The target was the UPF0225 protein ZRA01_26760, from Pseudomonadota.

Target sequence: MDTAYTQLLPPARLPDQNERPALSDAAMPQACPCGKPADYAACCGRYIDGGAPAPDAEALMRSRYTAFTLGREAYLLATWHPDYRPAELGLAEDSQTRWLGLQVRRHERVDETHAVVEFVARYKVGGRAHRLHETSRFLRVDGRWLYVDGDIHPA

Starting minibinder sequence: SKSEIEHKIAVMFARVYRGKLKIEKAREEIEKIKDEKLRRHLAILANIAVEMKKNGWTFRQFKEKVKKTFTEKELEEIKNFLQLFKIMLYFF

Backbone model:
């Protein structure tokens, strides 16, 4: 199996992928939802839309948060370790959650293939603000970081 | 508040599903709830969450069982809890 060298999306050889004005027709600076001081396209969009593998677990975790905010279910499933992946997320049916922000608290590379990221995501449901505080585990498999599972901290 | 209670219990259900908490701990917290209707709803939901873990259900399958168990009025009353639980199950 070969994933360490393989880019799922060839960077310069897709003449009608994302090079068309349609992706930029909104024409607005779009700060990345993950909270880094960068535009989406230069940040999480590189992984979600551009096909680049995330370089570490923190980048992956930030991109997964962003994918949740944008409803990108296929990306979330593709970046989930297959042994832990749910069959579906049903994100297309979610309309009452409003994501408010992400704070990464800690990123620890445990070894070359294991990492953890501790974060707090804030969101609203039913007009009330809530926090998701999780320490997430990641494995690097064939050169790609994948989400495994996590421990949700008490509220 | 109702919202704070629902959030706490949703976190507990997600931890039970992931094998990090025994359901008895969630039931203990549910029994402390003063609002009788909320307590009853969450107790029924706890039983369904146990079934969910036992059978390896997705959230959709959990929700299908919930829809068969509660009236339309009750479903509206617990809809925020259901979304909180879904978020805790699948977020990262």
């Amino acid at each position: 199996m070969d994933t360490a060298y393989t880019q799922l999306l060839p960077p310069a050889r897709l003449p009608d992928q994302n090079e068309r004005p349609a992706l930029s027709d909104a024409a607005m600076p779009q700060a990345c939802p993950c909270g880094k001081p960068a535009d989406y396209a230069a940040c999480c969009g590189r992984y979600i839309d551009g096909g680049a593998p995330a370089p570490d677990a923190e980048a992956l975790m930030r991109s997964r948060y962003t994918a949740f905010t944008l409803g990108r279910e296929a990306y979330l499933l593709a970046t989930w370790h297959p042994d832990y992946r749910p069959a579906e997320l049903g994100l297309a049916e979610d309309s009452q959650t409003r994501w408010l922000g992400l704070q990464v608290r800690r990123h620890e590379r445990v070894d070359e293939t294991h990492a953890v990221v501790e974060f707090v995501a804030r969101y609203k449901v039913g007009g009330r603000a809530h926090r998701l505080h999780e320490t997430s585990r990641f494995l690097r498999v064939d050169g790609r970081w994948l989400y495994v599972d996590g421990d949700i901290h008490p509220a | 508040s109702k919202s704070e209670i629902e959030h706490k219990i949703a976190v507990m259900f997600a931890r039970v599903y992931r094998g990090k908490l025994k359901i008895e701990k969630a039931r203990e917290e549910i029994e402390k709830i003063k609002d009788e209707k909320l307590r009853r709803h969450l107790a029924i939901l706890a039983n369904i969450a146990v079934e969910m873990k036992k059978n390896g259900w997705t959230f959709r399958q959990f929700k299908e069982k919930v829809k068969k168990t509660f009236t339309e009025k009750e479903l509206e009353e617990i809809k925020n809890f259901l979304q909180l639980f879904k978020i805790m199950l699948y977020f990262f």

All structures and binding outcomes here were predicted by computation, and none was measured.

## Mutant 1: M88A

With M88A, computed binding went up. In the binder's fifth helix, Met88 had rested against target Tyr123, Leu132 and Ile152, whereas alanine only grazed the last two. Binder His7 gained a hydrogen bond to Tyr123, although some contacts elsewhere were lost. Methionine may have crowded this spot. This mutant became the working design.

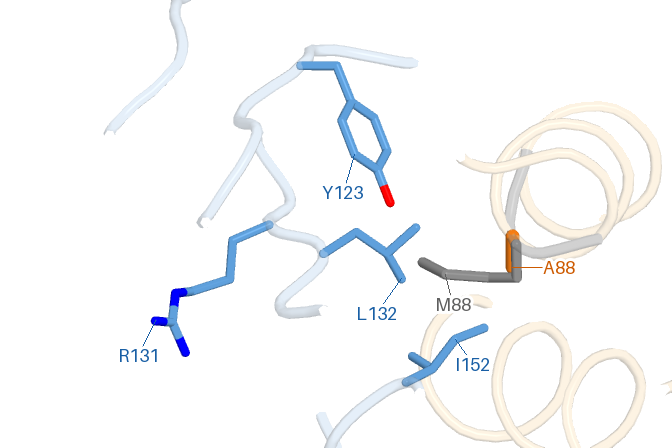
M88A is shown with the old side chain gray, the new one orange, and target Tyr123, Arg131, Leu132 and Ile152 blue. These views use one predicted model apiece and draw its polar contacts as dashes; the discussion ignores those that don't recur across predictions.

## Mutant 2: Y90N

Y90N was predicted to weaken binding. At the end of the same helix, Tyr90 had lain against target Trp80, Pro86 and Leu89 and hydrogen-bonded to the backbone of Glu88. Asparagine kept only Leu89, probably being too short and polar to cover this nonpolar patch. Tyrosine stayed.

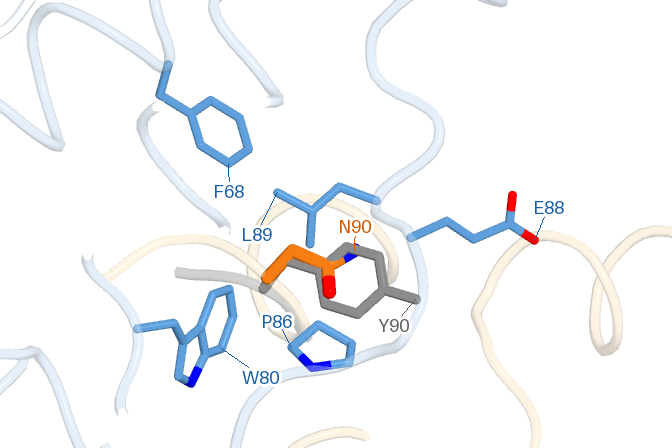
Y90N is shown beside target Trp80, Pro86, Glu88 and Leu89.

## Mutant 3: L84F/Y90A

The modelled interface deteriorated sharply with L84F/Y90A. In the fifth helix, Phe84 kept leucine's contacts with target Val125 and His130 and added Tyr123. Ala90, however, gave up all of the tyrosine's partners and met only target Phe68. Given the previous mutant, losing that ring was the likelier cause, though Phe84 may have contributed. Neither swap was kept.

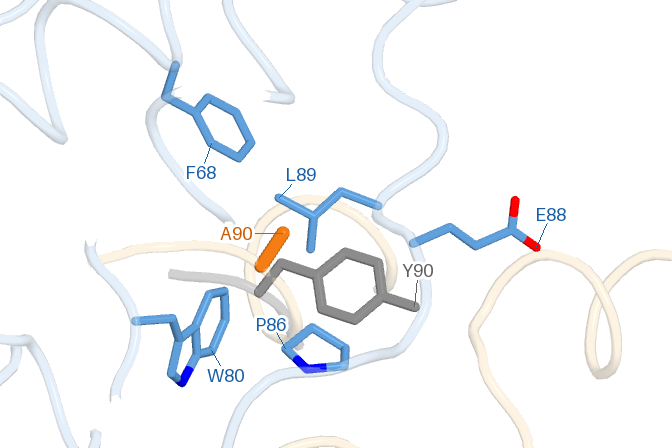
Y90A appears with target Phe68, Trp80, Pro86 and Leu89.

## Mutant 4: A88L/Y90F

A88L/Y90F was computed to be unfavorable. Leu88 pressed against target Leu132 and Ile152, and binder His7 lost its hydrogen bond to target Tyr123, a bond also absent with Met88. Phe90 touched target Phe68 and Leu89 but lost Trp80 and Pro86, and had no hydroxyl to offer the Glu88 backbone. Either renewed crowding or the altered ring could have been responsible, and both swaps were dropped.

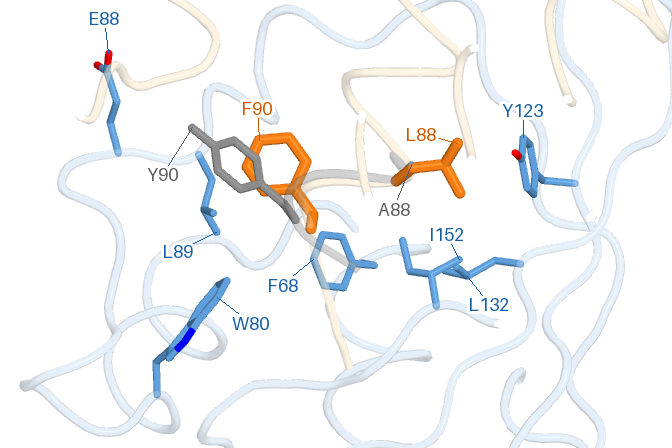
A88L/Y90F is shown among target Phe68, Glu88, Leu89, Tyr123, Leu132 and Ile152.

## Mutant 5: T58I/F91L

With T58I/F91L, the modelled interaction got stronger. In a binder loop, Ile58 stayed against target Glu88 but lost threonine's hydrogen bond to it. Near the binder's C-terminus, Phe91 had touched target Trp99, Phe119, Ala121 and Leu132, while leucine retained only Leu132. These thinner contacts did not explain the gain, and neither swap could be credited alone. Both entered the working design.

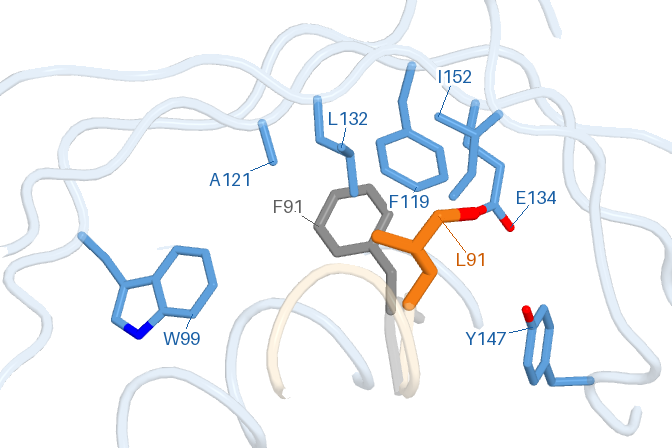
F91L is drawn with target Trp99, Phe119, Ala121 and Leu132.

## Mutant 6: K86E

Computed binding went down with K86E. From the fifth helix, Lys86 had formed a salt bridge with target Asp94 and hydrogen bonds to the backbone of Leu89 and Gly90. Glutamate traded these for contact with target Ala92, including a backbone hydrogen bond. A site offering an aspartate and backbone carbonyls presumably suited a positive charge better, and lysine remained.

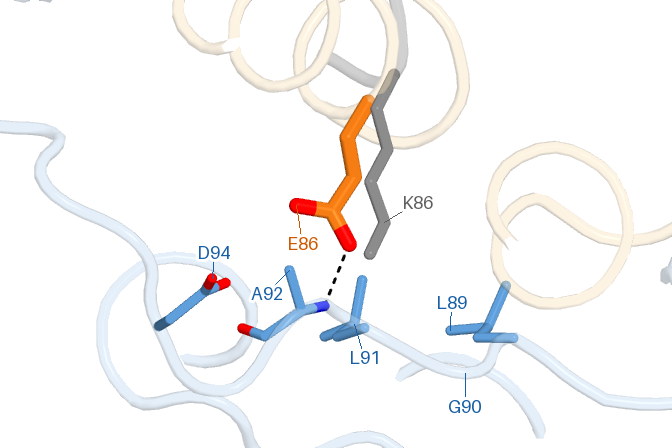
K86E is shown near target Leu89, Gly90, Ala92 and Asp94.

## Mutant 7: S3T/F92M

S3T/F92M left computed binding about the same. In the first helix, Thr3 leaned on target Arg128 as serine had. At the binder's last position, Met92 kept target Arg64 and Phe119 but exchanged Tyr65, Phe68 and Ala121 for Met61 and Tyr147. One set of largely nonpolar contacts may simply have stood in for another. The pair was not carried forward.

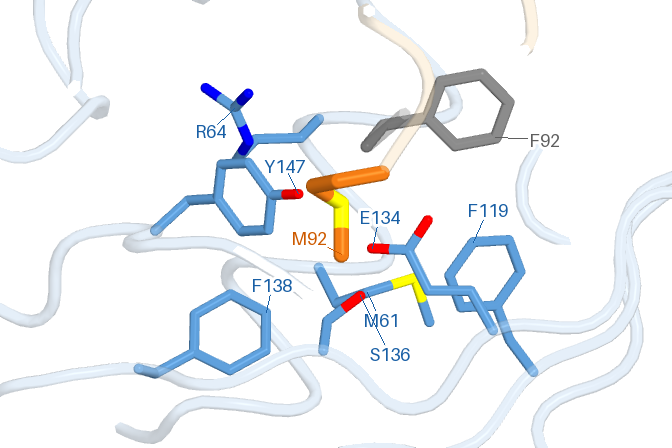
F92M appears among target Met61, Arg64, Phe119 and Tyr147.

## Mutant 8: L91N

L91N was computed to be roughly neutral. The binder's leucine had touched target Leu132, while asparagine hydrogen-bonded to target Glu134 and, through its own backbone, to Arg64. These bonds, with a few contacts gained elsewhere, may have offset the lost nonpolar contact. The working design kept leucine.

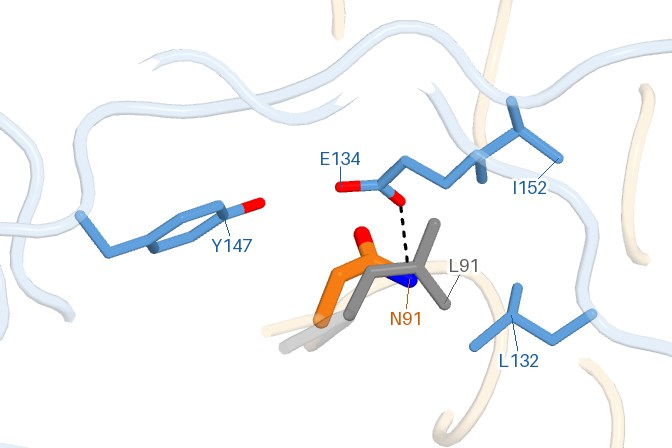
L91N is drawn beside target Leu132, Glu134, Tyr147 and Ile152.

## Mutant 9: A14L/I58T

A14L/I58T was predicted to weaken binding greatly. In the first helix, Leu14 settled against target Ile152, which alanine had only brushed. Binder Arg15 and Arg18 both lost contact with Ile152, and Arg18 also lost its salt bridge to target Glu134. Meanwhile, Thr58 scarcely reached target Glu88, where isoleucine had rested. The larger leucine may have displaced the arginines, but the two effects could not be separated. Both swaps were discarded.

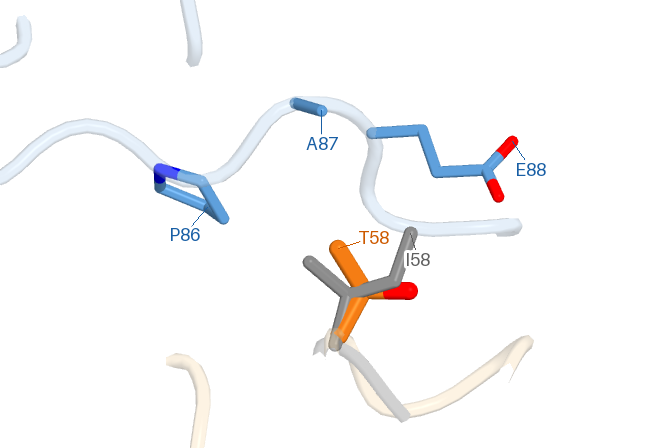
I58T is shown next to target Pro86, Ala87 and Glu88.

## Mutant 10: S3Q/R60N

With S3Q/R60N, computed binding went down steeply. Gln3 kept target Arg128 and added hydrogen bonds to His130 and the Val125 backbone. In the binder's fourth helix, Asn60 replaced arginine's salt bridge and packing against target Glu88 with a hydrogen bond. Losing the charge pair was a plausible cause, although neither swap was tried alone. The working design did not change.

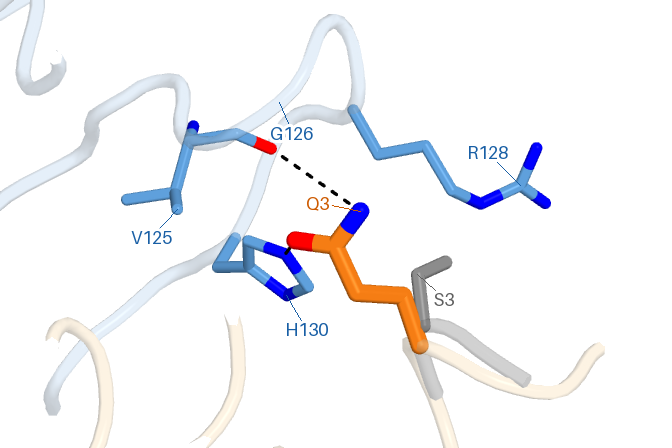
S3Q appears with target Val125, Gly126, Arg128 and His130.

## Mutant 11: H7N

H7N made the modelled interaction weaker. In the first helix, His7 had touched target Tyr123 and His130 and hydrogen-bonded to the tyrosine. Asparagine held on to His130 alone. Its amide could form hydrogen bonds in principle, but it apparently lacked the ring's reach and flat surface. Histidine was retained.

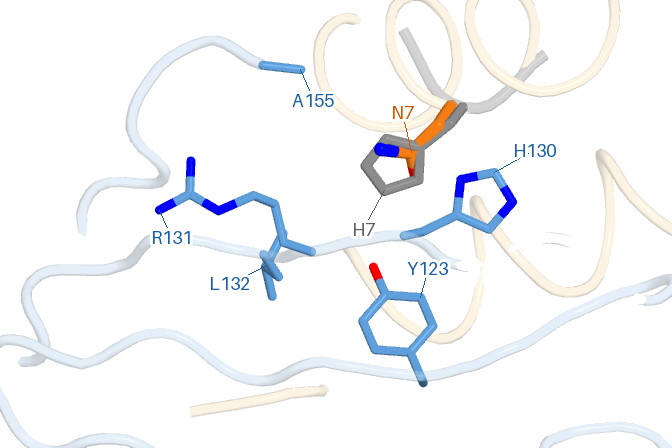
H7N is shown against target Tyr123, His130 and Arg131.

## Mutant 12: F92P

The modelled interface improved with F92P. The terminal phenylalanine had contacted target Arg64, Tyr65, Phe68, Phe119 and Ala121. Proline sat against Met61, Phe119 and Tyr147, and its backbone hydrogen-bonded to Arg64. Binder Leu91 also gained target Phe119. Methionine had reached similar partners without a net benefit, so proline's rigidity and the backbone bond may have made the difference. This swap joined the working design.

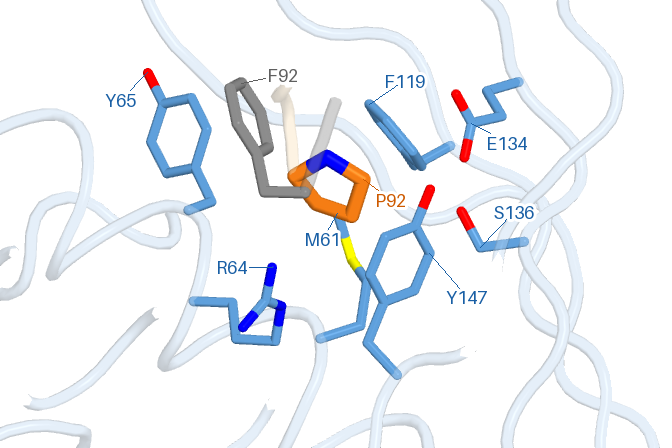
F92P is drawn among target Met61, Arg64, Tyr65, Phe119 and Tyr147.

## Mutant 13: R18M

R18M had little effect on computed binding. From the first helix, Arg18 had made a salt bridge with target Glu134, hydrogen-bonded to the Gly150 backbone and touched Ile152. Methionine merely skimmed Gly150. In possible compensation, binder Arg15 took over the salt bridge to target Asp151 from binder Lys20, which no longer lay near the like charge of target Arg137. The swap was not adopted.

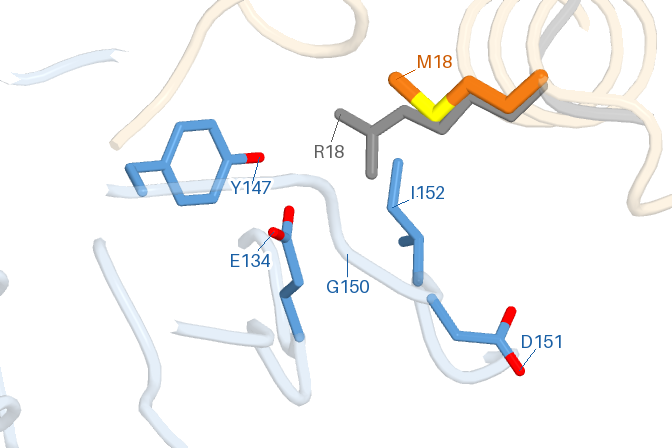
R18M appears beside target Glu134, Gly150, Asp151 and Ile152.

## Mutant 14: R15Q

The modelled interaction held steady with R15Q. Like arginine, glutamine at this first-helix position lay against target Ile152 and hydrogen-bonded to its backbone. That role seemed to need no positive charge. Arg15 stayed in the working design.

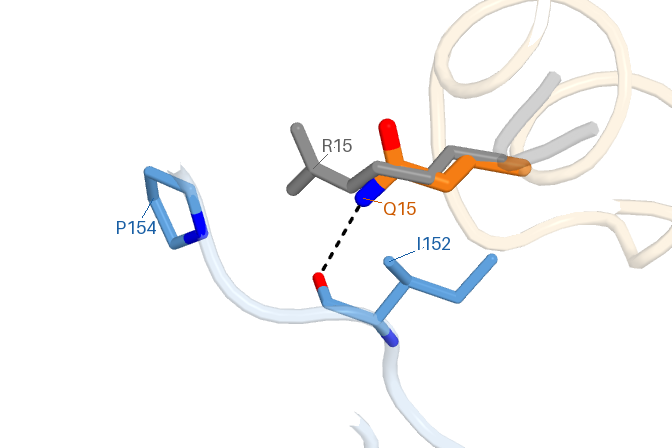
R15Q is shown with target Ile152 and Pro154.

## Mutant 15: E4H/V11M

E4H/V11M was predicted to leave binding much as it was. In the first helix, position 4 hardly reached target His130 with either side chain. Met11 kept valine's contact with target Ile152 and added Leu132, while binder His7 lost a hydrogen bond to the backbone of target Arg131. The gain and loss may have cancelled, and neither swap was kept.

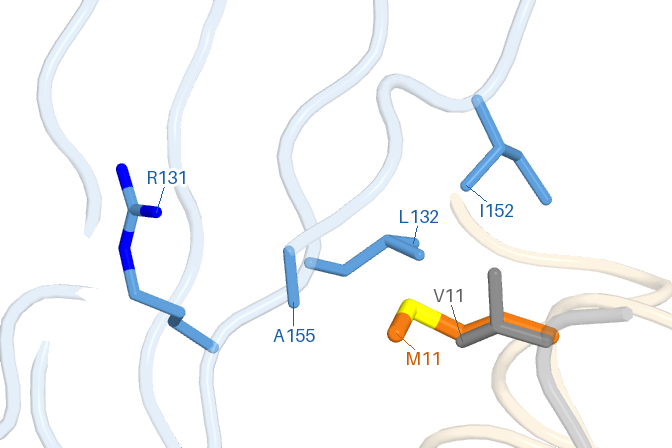
V11M is drawn near target Arg131, Leu132 and Ile152.

## Mutant 16: P92Y

P92Y was computed to be unfavorable. Tyrosine kept target Tyr147 and reached Trp80 and Glu134, but lost Met61, Phe119 and the hydrogen bond to Arg64. Binder Tyr90 and Leu91 also lost target Trp80 and Phe119, respectively, suggesting that the large ring unsettled its neighbours. Proline remained.

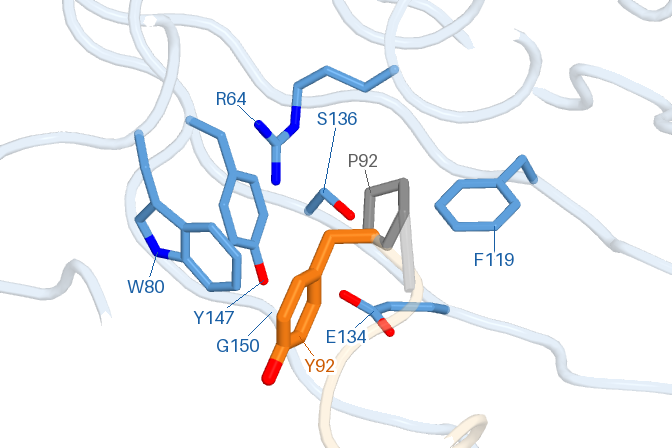
P92Y appears among target Arg64, Trp80, Phe119, Glu134 and Tyr147.

## What the predictions favored

The best design overall was mutant 12, carrying T58I/M88A/F91L/F92P. Its computed binding was far stronger than that of the start, and its interface was predicted with confidence.

Final sequence: SKSEIEHKIAVMFARVYRGKLKIEKAREEIEKIKDEKLRRHLAILANIAVEMKKNGWIFRQFKEKVKKTFTEKELEEIKNFLQLFKIALYLP

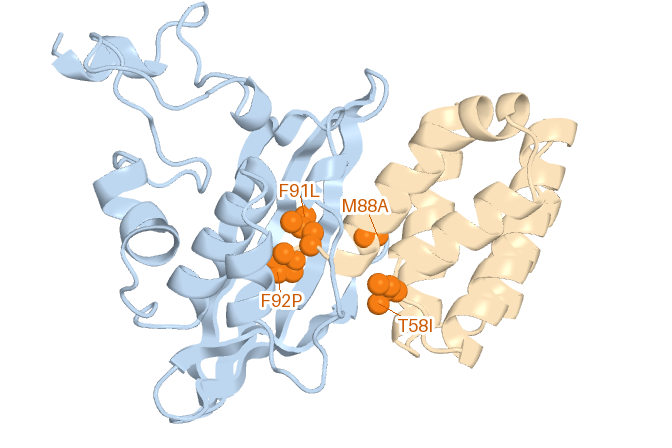
The final complex is shown with the target pale blue, the binder pale orange and the side chains of T58I/M88A/F91L/F92P as orange spheres.

The predictions favored a binder whose C-terminal stretch fitted the target's nonpolar surface without excess bulk. That meant a small alanine at 88, tyrosine at 90 against target Trp80, Pro86 and Leu89, and proline at 92 with its backbone bonded to target Arg64. Binder Ile87 touched target Trp99 and Tyr123 but was never varied. The binder's Ile58 and Leu91 were favored as a pair, and asparagine served about as well at 91.

Around this core, the models preferred histidine at 7 against target Tyr123, lysine at 86 facing target Asp94 and, less certainly, arginine at 60 facing target Glu88. Binder positions 15 and 18 each tolerated an uncharged replacement. The single swaps predicted to be worth avoiding were asparagine at 7 or 90, glutamate at 86, methionine at 88 and an aromatic ring in place of Pro92. Paired swaps also cautioned against added bulk at 14 or 84, alanine at 90 and losing the positive charge at 60.